# Designing a minibinder against an ACT domain-containing protein

The next-to-last residue of this target is a leucine, held out on a loop at the end of the chain, and several side chains of the starting binder gathered around it. The target is an ACT domain-containing protein from Candidatus Altarchaeales, and the sequence used may be only one domain of it. The binder is a minibinder of 67 residues.

Target sequence: MKIFLKDTPGSLIRVIEPISANNANILSIVHSHKFKENDEIPVEIVFGIDDIKSVENVQNALLKEGLKISEINIEGKKYYKKRTKTIIMVGHVIDKDIRGTIDRINEGGLVYDLNVIMKSPDSVSACMLKIEYDEVQEGQINETLNEICKEKDFLLISGLN

Starting binder sequence: NKLEKYKDEILKRLLSNLPTIKKNNIDSEMLKFIIKALVSDIEGDEEEVEELIEELEEEVEEEIEKQ

Co-folded model of the target and the binder:
Amino acid sequence: MKIFLKDTPGSLIRVIEPISANNANILSIVHSHKFKENDEIPVEIVFGIDDIKSVENVQNALLKEGLKISEINIEGKKYYKKRTKTIIMVGHVIDKDIRGTIDRINEGGLVYDLNVIMKSPDSVSACMLKIEYDEVQEGQINETLNEICKEKDFLLISGLN
Amino acid sequence: NKLEKYKDEILKRLLSNLPTIKKNNIDSEMLKFIIKALVSDIEGDEEEVEELIEELEEEVEEEIEKQ
């Protein structure tokens, strides 16, 4: 995480306290004295954190203190807003390679819930999928769902989200 | 009023697919499953959601019999 601090007493404490309070273990702090911009000094903080929700809590706590965050990196990848979607497919969903269907969806997101109702393995079924994906992937997810349902002759019913 | 918007939107999606639903011989149990899935993202009291499911089920079954 990279932030800009005023070079004043107590500025660093205002950053450390919210991070520690949100179950983050501070690993290093780099205070770049050679680079000062608009009376602010860039500070790079590396911390260990157990889950992604705690990152949001740290971020919100720093914003509440009026601190400006220029960059957050989590293991070398950028944080994207997550979205969820519920869909229903009706047809021979199980017979026509359900594993392949899920694998195609998982190229752009994550199927995290699956529910099925069918009378027999070779009959028409209804399959509910709940999909988590990065907001930037929404167009690709929708295209993949439409392609699968067109190719396999499924009725696609989208949920409210 | 928010719940009424959800009901109207879900009903619209179900009825627009009604010819295909009939073609696939979807029974009452499968219809209830589809409705439960569509309302699964609605935040609300358990009783209100169950009532919404029952109302949607009744309205769709009624439309199936008319068409």

That leucine is the target's Leu160. In the starting model, the binder's Tyr6, Glu9, Ile10 and Arg13, all on helix 1, lay against it, joined by Ile42 from a loop. Arg13 also hydrogen-bonded to the backbone of the target's Ser158 and Gly159. Helix 2 covered the strands: Phe33 sat over Asn115, Val116, Ile117, Ala126 and Met128, while Ile34, Ala37 and Leu38 lined up along Ile88. At the edges, the binder's Asp27 formed a salt bridge with the target's Lys119, and Ser40 and Asp41 engaged Lys130.

Structures and verdicts alike are computed here; no affinity was measured. Each variant was built from the working design, the best so far, and replaced it only when predicted to be better.

## Arginine in place of Asn17, leucine in place of Phe33

This variant changed Asn17 on helix 1 and Phe33 on helix 2. The binder bearing both changes was predicted to engage the target much less tightly than the working design, which stayed as it was. Arg17 still rested on the target's Leu155, as Asn17 had. Leu33 kept only Ile117 out of the patch Phe33 had covered, and the hydrogen bonds from Ser40 to Lys130 and Asp41 to Thr86 disappeared. A leucine is probably too small to replace the phenylalanine ring, but the two changes came together and their effects cannot be separated.

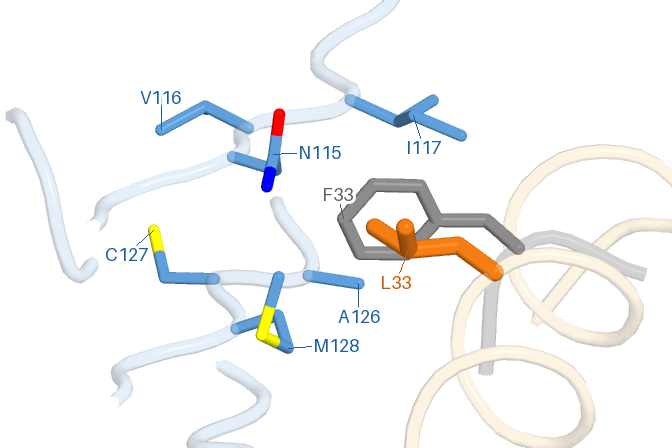
Close-up of leucine (orange) in place of Phe33 (gray), with target residues Asn115, Val116, Ile117, Ala126, Cys127 and Met128 in blue. These views use one predicted model apiece and draw its polar contacts as dashes; a bond that most other predictions lack is treated as absent in the text.

## Phenylalanine in place of Arg13

Arg13 sits on helix 1, facing the target's C-terminal loop. Phenylalanine here appeared to impair binding severely in the prediction, and the change was dropped. Arg13 had hydrogen-bonded to the backbone of Ser158 and Gly159 while lying along Leu160. The model did not settle on a reliable placement for the variant, so its new contacts cannot be read. A likely reason for the loss is that phenylalanine's side chain cannot form hydrogen bonds.

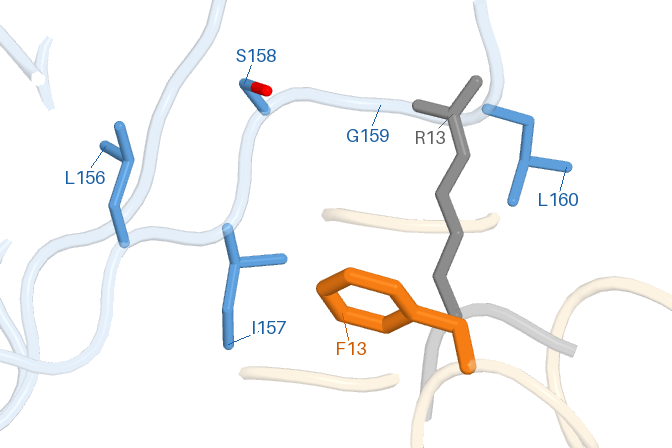
Close-up of phenylalanine in place of Arg13, with target residues Leu156, Ile157, Ser158, Gly159 and Leu160.

## Isoleucine in place of Asn17

Here Asn17 on helix 1 was changed alone. Carrying isoleucine, the binder was expected to attach to the target about as firmly as before, and the working design was kept. Asn17 had leaned on the target's Leu155; Ile17 leaned on Ile157 instead. One contact with a hydrophobic residue was traded for another, which may be why the prediction hardly moved.

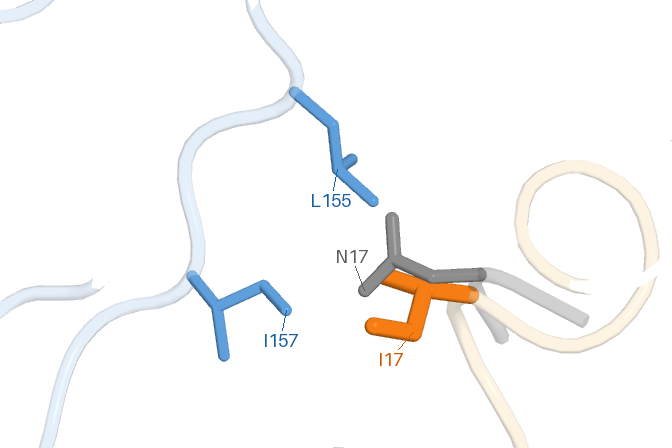
Close-up of isoleucine in place of Asn17, with target residues Leu155 and Ile157.

## Histidine in place of Phe33

This variant returned to Phe33, in the middle of helix 2. The complex with histidine was likely looser than that of the working design, according to the model, so Phe33 remained. His33 still touched Asn115, Ile117 and Ala126, but lost Val116 and Met128, and the neighboring Ile34 lost Ile88. Histidine is aromatic too, but smaller and more polar, which probably suits this largely hydrophobic patch less well.

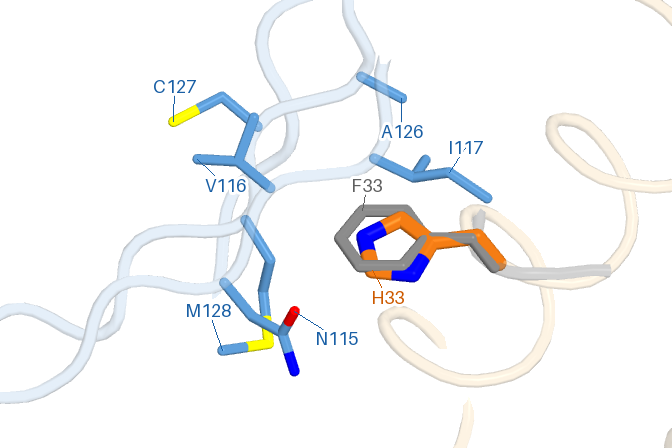
Close-up of histidine in place of Phe33, with target residues Asn115, Val116, Ile117, Ala126, Cys127 and Met128.

## Lysine in place of Asn24

Asn24 lies near the end of helix 1, close to the target's Val124 but with little real contact. Per the model, lysine here probably boosted affinity for the target, and the change was carried forward into the working design. Lys24 lay against Val90 and Leu155 and hydrogen-bonded to the backbone of Asp153, while the binder's Phe33 also picked up Cys127. The longer side chain could plausibly reach target residues that asparagine could not.

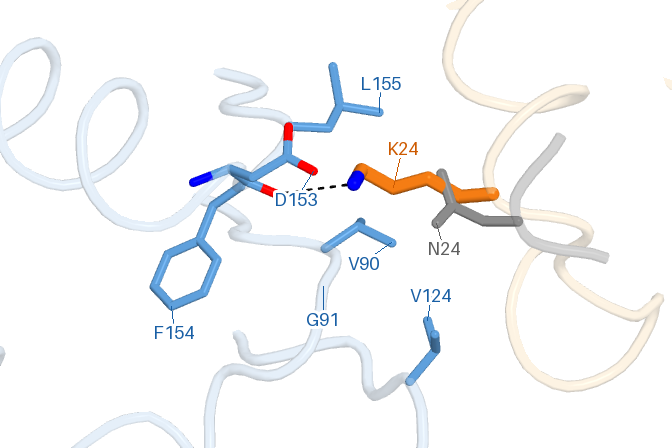
Close-up of lysine in place of Asn24, with target residues Val90, Gly91, Val124, Asp153, Phe154 and Leu155.

## Valine in place of Leu18, glutamate in place of Thr20

Both changes fell on helix 1, in the design that already carried Lys24. The binder bearing them was predicted to engage the target more tightly than the working design did, so both were carried forward. The contacts do not explain why. Position 18 made no lasting contact with the target before or after, and Glu20 touched Leu155 just as Thr20 had. Ile42 even lost its contact with Leu160. The gain belongs to the pair, and neither change can claim it alone.

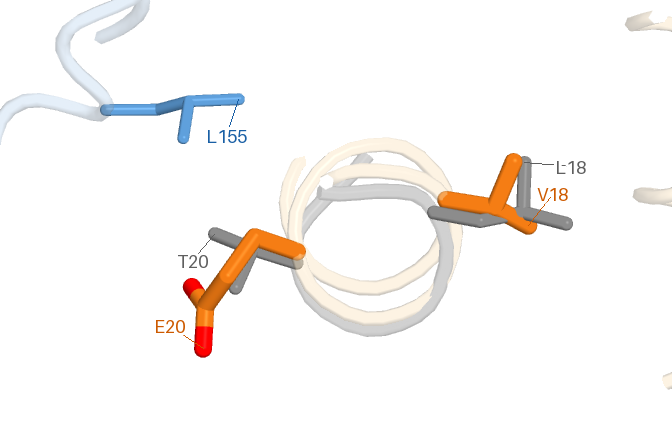
Close-up of valine in place of Leu18 and glutamate in place of Thr20, with target residue Leu155.

## Leucine in place of Ile21

Ile21 sits late in helix 1, just within reach of the target's Leu155. Leucine in its place appeared to have no real effect on predicted binding, and isoleucine was kept. Leu21 did settle more fully against Leu155. The two side chains are equally hydrophobic in character and alike in size, so a near-tie is unsurprising.

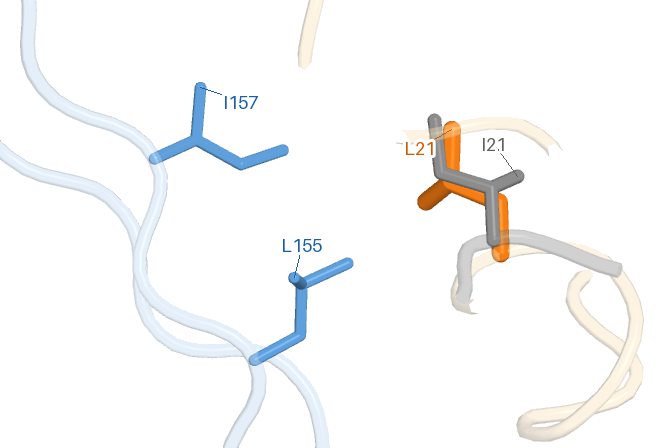
Close-up of leucine in place of Ile21, with target residues Leu155 and Ile157.

## Methionine in place of Ile34

Ile34, on helix 2, rested against the target's Ile88, Val90 and Ala126. Carrying methionine there, the binder was expected to attach with about equal firmness, and the working design did not change. Met34 kept Ile88 and Val90 but let go of Ala126. Elsewhere, the binder's Asn17 gained Ile157, Ile26 gained Val90 and Ile42 gained Leu160. Methionine is also hydrophobic, which may be all this position requires.

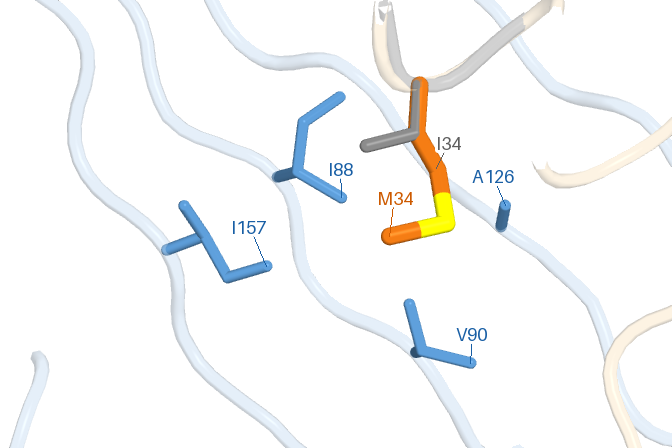
Close-up of methionine in place of Ile34, with target residues Ile88, Val90, Ala126 and Ile157.

## Arginine in place of Lys24

This variant altered the lysine adopted earlier near the end of helix 1. The predicted complex was likely no different in strength from that of the working design, and Lys24 stayed. Lys24 had touched Val90, hydrogen-bonded to the backbone of Asp153 and formed a salt bridge with that residue. Arg24 preserved both interactions with Asp153, added a hydrogen bond to the backbone of Val90, and lay against Phe154 and Leu155. Meanwhile Ile26 gained Val90, Phe33 lost Cys127 and Ile34 lost Ala126. Both side chains are positively charged, which probably explains why either could pair with the aspartate.

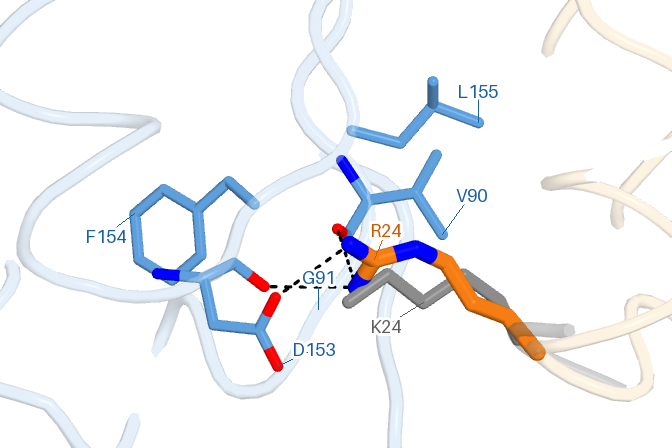
Close-up of arginine in place of Lys24, with target residues Val90, Gly91, Asp153, Phe154 and Leu155.

## Alanine in place of Glu9

Glu9 is on helix 1, beside the target's Leu160. Per the model, alanine probably did not alter affinity for the target to any real extent, and glutamate was retained. Both side chains touched Leu160. Since leucine carries no charge, the glutamate's charge probably had little to do there.

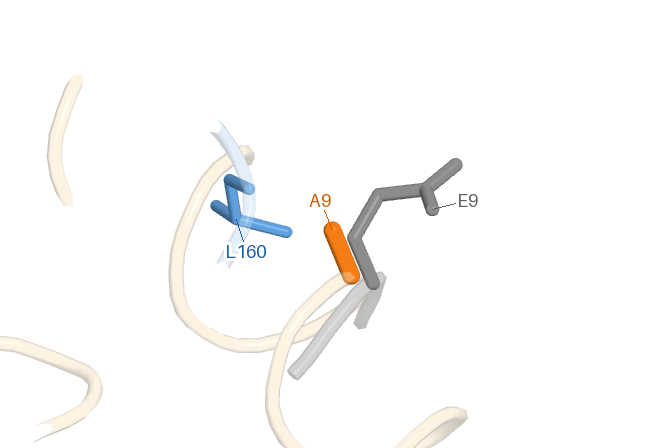
Close-up of alanine in place of Glu9, with target residue Leu160.

## Asparagine in place of Asp27, proline in place of Phe33

One change fell on the loop between the helices, the other on helix 2. The binder bearing both was predicted to engage the target far less tightly than the working design, and neither was kept. Asn27 lost the salt bridge with the target's Lys119 and found no lasting contact in exchange. Pro33 touched only Ile117. Arg13 also lost Leu160 and Ala37 lost Ile88, although Lys24, Ile26 and Ile42 each gained a contact. A neutral side chain at 27 and a small, non-aromatic one at 33 could both have contributed, in unknown shares.

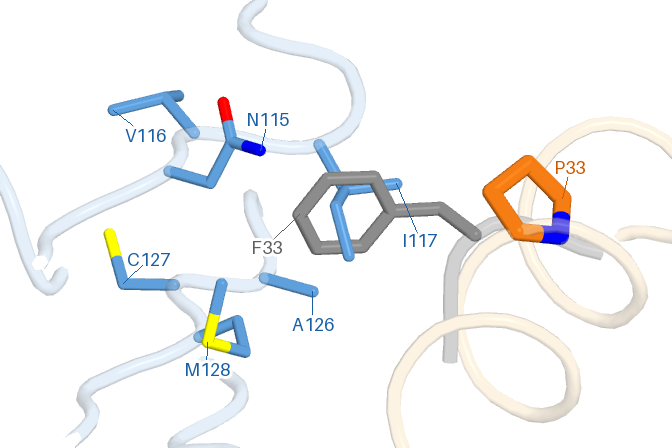
Close-up of proline in place of Phe33, with target residues Asn115, Val116, Ile117, Ala126, Cys127 and Met128.

## Glutamine in place of Asn17, tyrosine in place of Ser40

Asn17 is on helix 1, and Ser40 is at the end of helix 2. Together, the two changes appeared to impair predicted binding, and the working design stood. Gln17 exchanged contact with Leu155 for a hydrogen bond to the backbone of Leu156. Tyr40 lay against the target's Lys130, where Ser40 had hydrogen-bonded to it. Asp41 lost its hydrogen bond to Thr86 and Phe33 lost Cys127, despite new hydrophobic contacts from Ile21, Lys24 and Ile34. The lost polar contacts may matter, but the pair cannot be untangled.

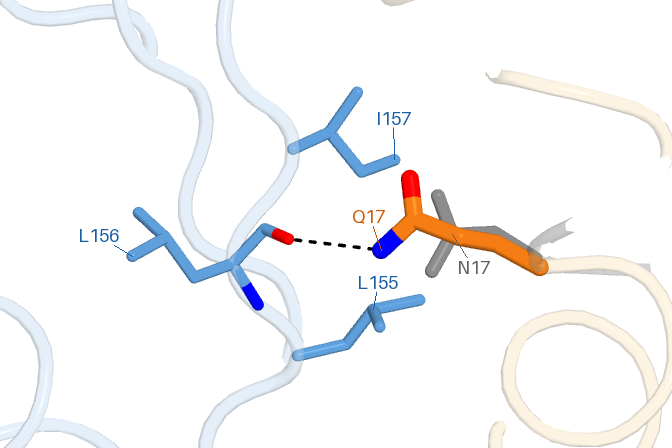
Close-up of glutamine in place of Asn17, with target residues Leu155, Leu156 and Ile157.

## Leucine in place of Ile21, tyrosine in place of Phe33

This variant paired the earlier leucine at 21 with a new aromatic residue at 33. Carrying both, the binder was expected to attach to the target less firmly, and Ile21 and Phe33 were kept. Leu21 again settled on Leu155. Tyr33 hydrogen-bonded to the backbone of Asn115 and Val116 and still covered Asn115, Val116, Ile117 and Ala126, but lost Cys127 and Met128. Because leucine at 21 had made no real difference alone, tyrosine is the likelier cause; its polar hydroxyl may suit this patch poorly.

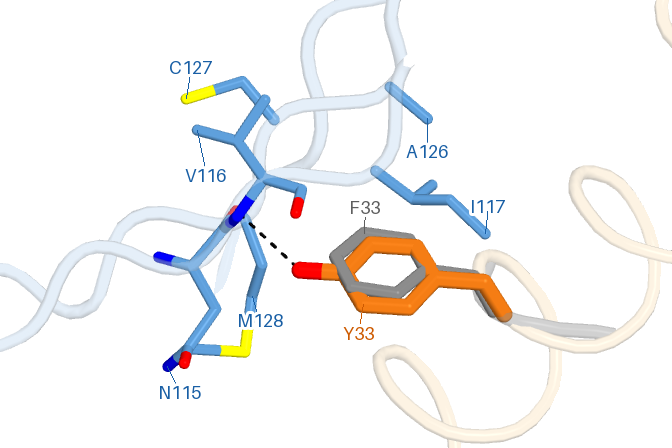
Close-up of tyrosine in place of Phe33, with target residues Asn115, Val116, Ile117, Ala126, Cys127 and Met128.

## Phenylalanine in place of Leu38

Leu38, toward the end of helix 2, nestled against the target's Ile88 and Ile157. With phenylalanine, the complex was likely looser than that of the working design, in the model's estimate, and leucine was kept. Phe38 held on to Ile157 but shifted from Ile88 to Ser158 and Gly159, while Ile42 gained Leu160. The bulkier ring probably fits less well here.

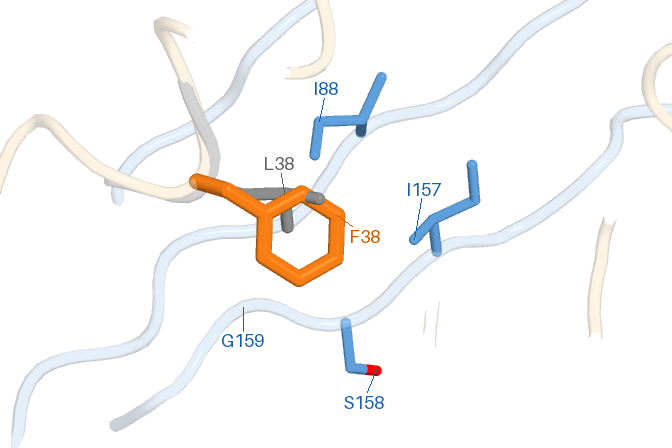
Close-up of phenylalanine in place of Leu38, with target residues Ile88, Ile157, Ser158 and Gly159.

## Valine in place of Phe33

Here Phe33 was changed by itself to a small hydrophobic residue. Per the model, valine probably lowered affinity for the target by a large margin, and it was not adopted. Val33 reached only Ile117. Ile34 lost Ala126, Ser40 lost its hydrogen bond to Lys130, and Lys24 moved from Val90 to Leu155; new contacts from Ile26 and Ile42 did not make up for this. Valine is hydrophobic, so the likely shortfall is size.

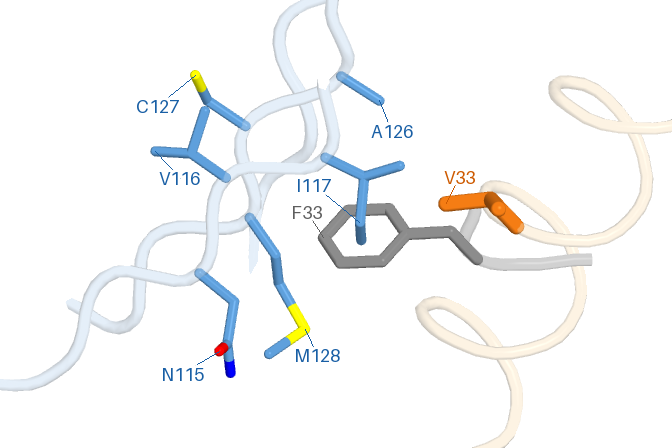
Close-up of valine in place of Phe33, with target residues Asn115, Val116, Ile117, Ala126, Cys127 and Met128.

## Arginine in place of Tyr6, glutamine in place of Asp27

Tyr6 is near the start of helix 1, against the target's Leu160, and Asp27 is on the loop facing Lys119. The binder bearing both changes was predicted to engage the target less tightly than the working design, which was left unchanged. Arg6 still touched Leu160. Gln27 hydrogen-bonded to Lys119 but, being neutral, could not form the salt bridge. Lys24 and Ile26 gained contacts, and Phe33 lost Cys127. The lost charge pairing may have contributed, though the change at position 6 is not excluded.

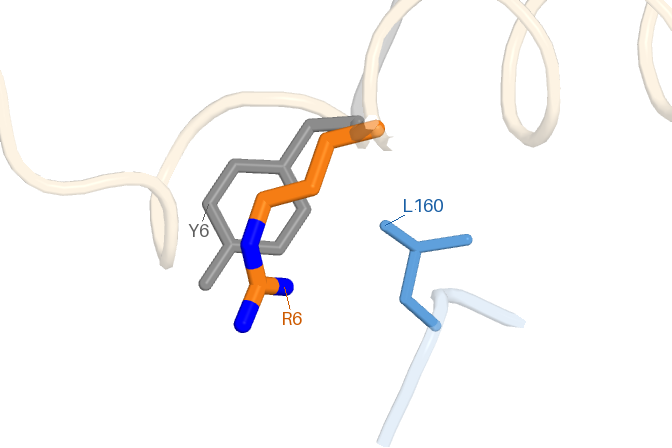
Close-up of arginine in place of Tyr6, with target residue Leu160.

## The final design

The best design overall was the one carrying lysine at 24, valine at 18 and glutamate at 20. It was predicted to bind more tightly than the starting binder.

Final binder sequence: NKLEKYKDEILKRLLSNVPEIKKKNIDSEMLKFIIKALVSDIEGDEEEVEELIEELEEEVEEEIEKQ

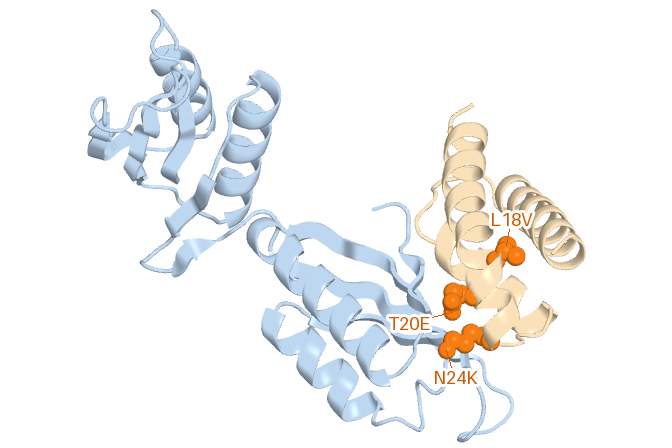
The whole final complex, with the target in pale blue, the binder in pale orange and the side chains that differ from the start as orange spheres.

## What this target wants from a binder

The predictions favor a large, purely hydrophobic aromatic residue at binder position 33, over the target's Asn115 to Ile117 and Ala126 to Met128. Valine and histidine each lost ground there alone, tyrosine very probably did, and leucine and proline fell far behind in company with other changes. Small or more polar side chains are best avoided at this spot.

Beside it, position 34 accepts isoleucine or methionine against Ile88 and Val90. Position 38 favors leucine over the bulkier phenylalanine.

On helix 1, position 24 favors a long, positively charged side chain that can reach Asp153; lysine and arginine looked equivalent. Position 13 favors arginine, which hydrogen-bonds to the backbone beside Leu160, and phenylalanine is a poor substitute. Positions 9 and 21 are forgiving, at least toward alanine and leucine respectively. Position 17 tolerates isoleucine, while arginine and glutamine were tested there only alongside other changes.

Other lessons are softer. An acidic residue at 27, facing Lys119, and serine at 40, near Lys130, look worth keeping, but both were altered only in pairs. The same doubt covers tyrosine at 6. Valine at 18 and glutamate at 20 are favored together, for reasons the contacts do not reveal.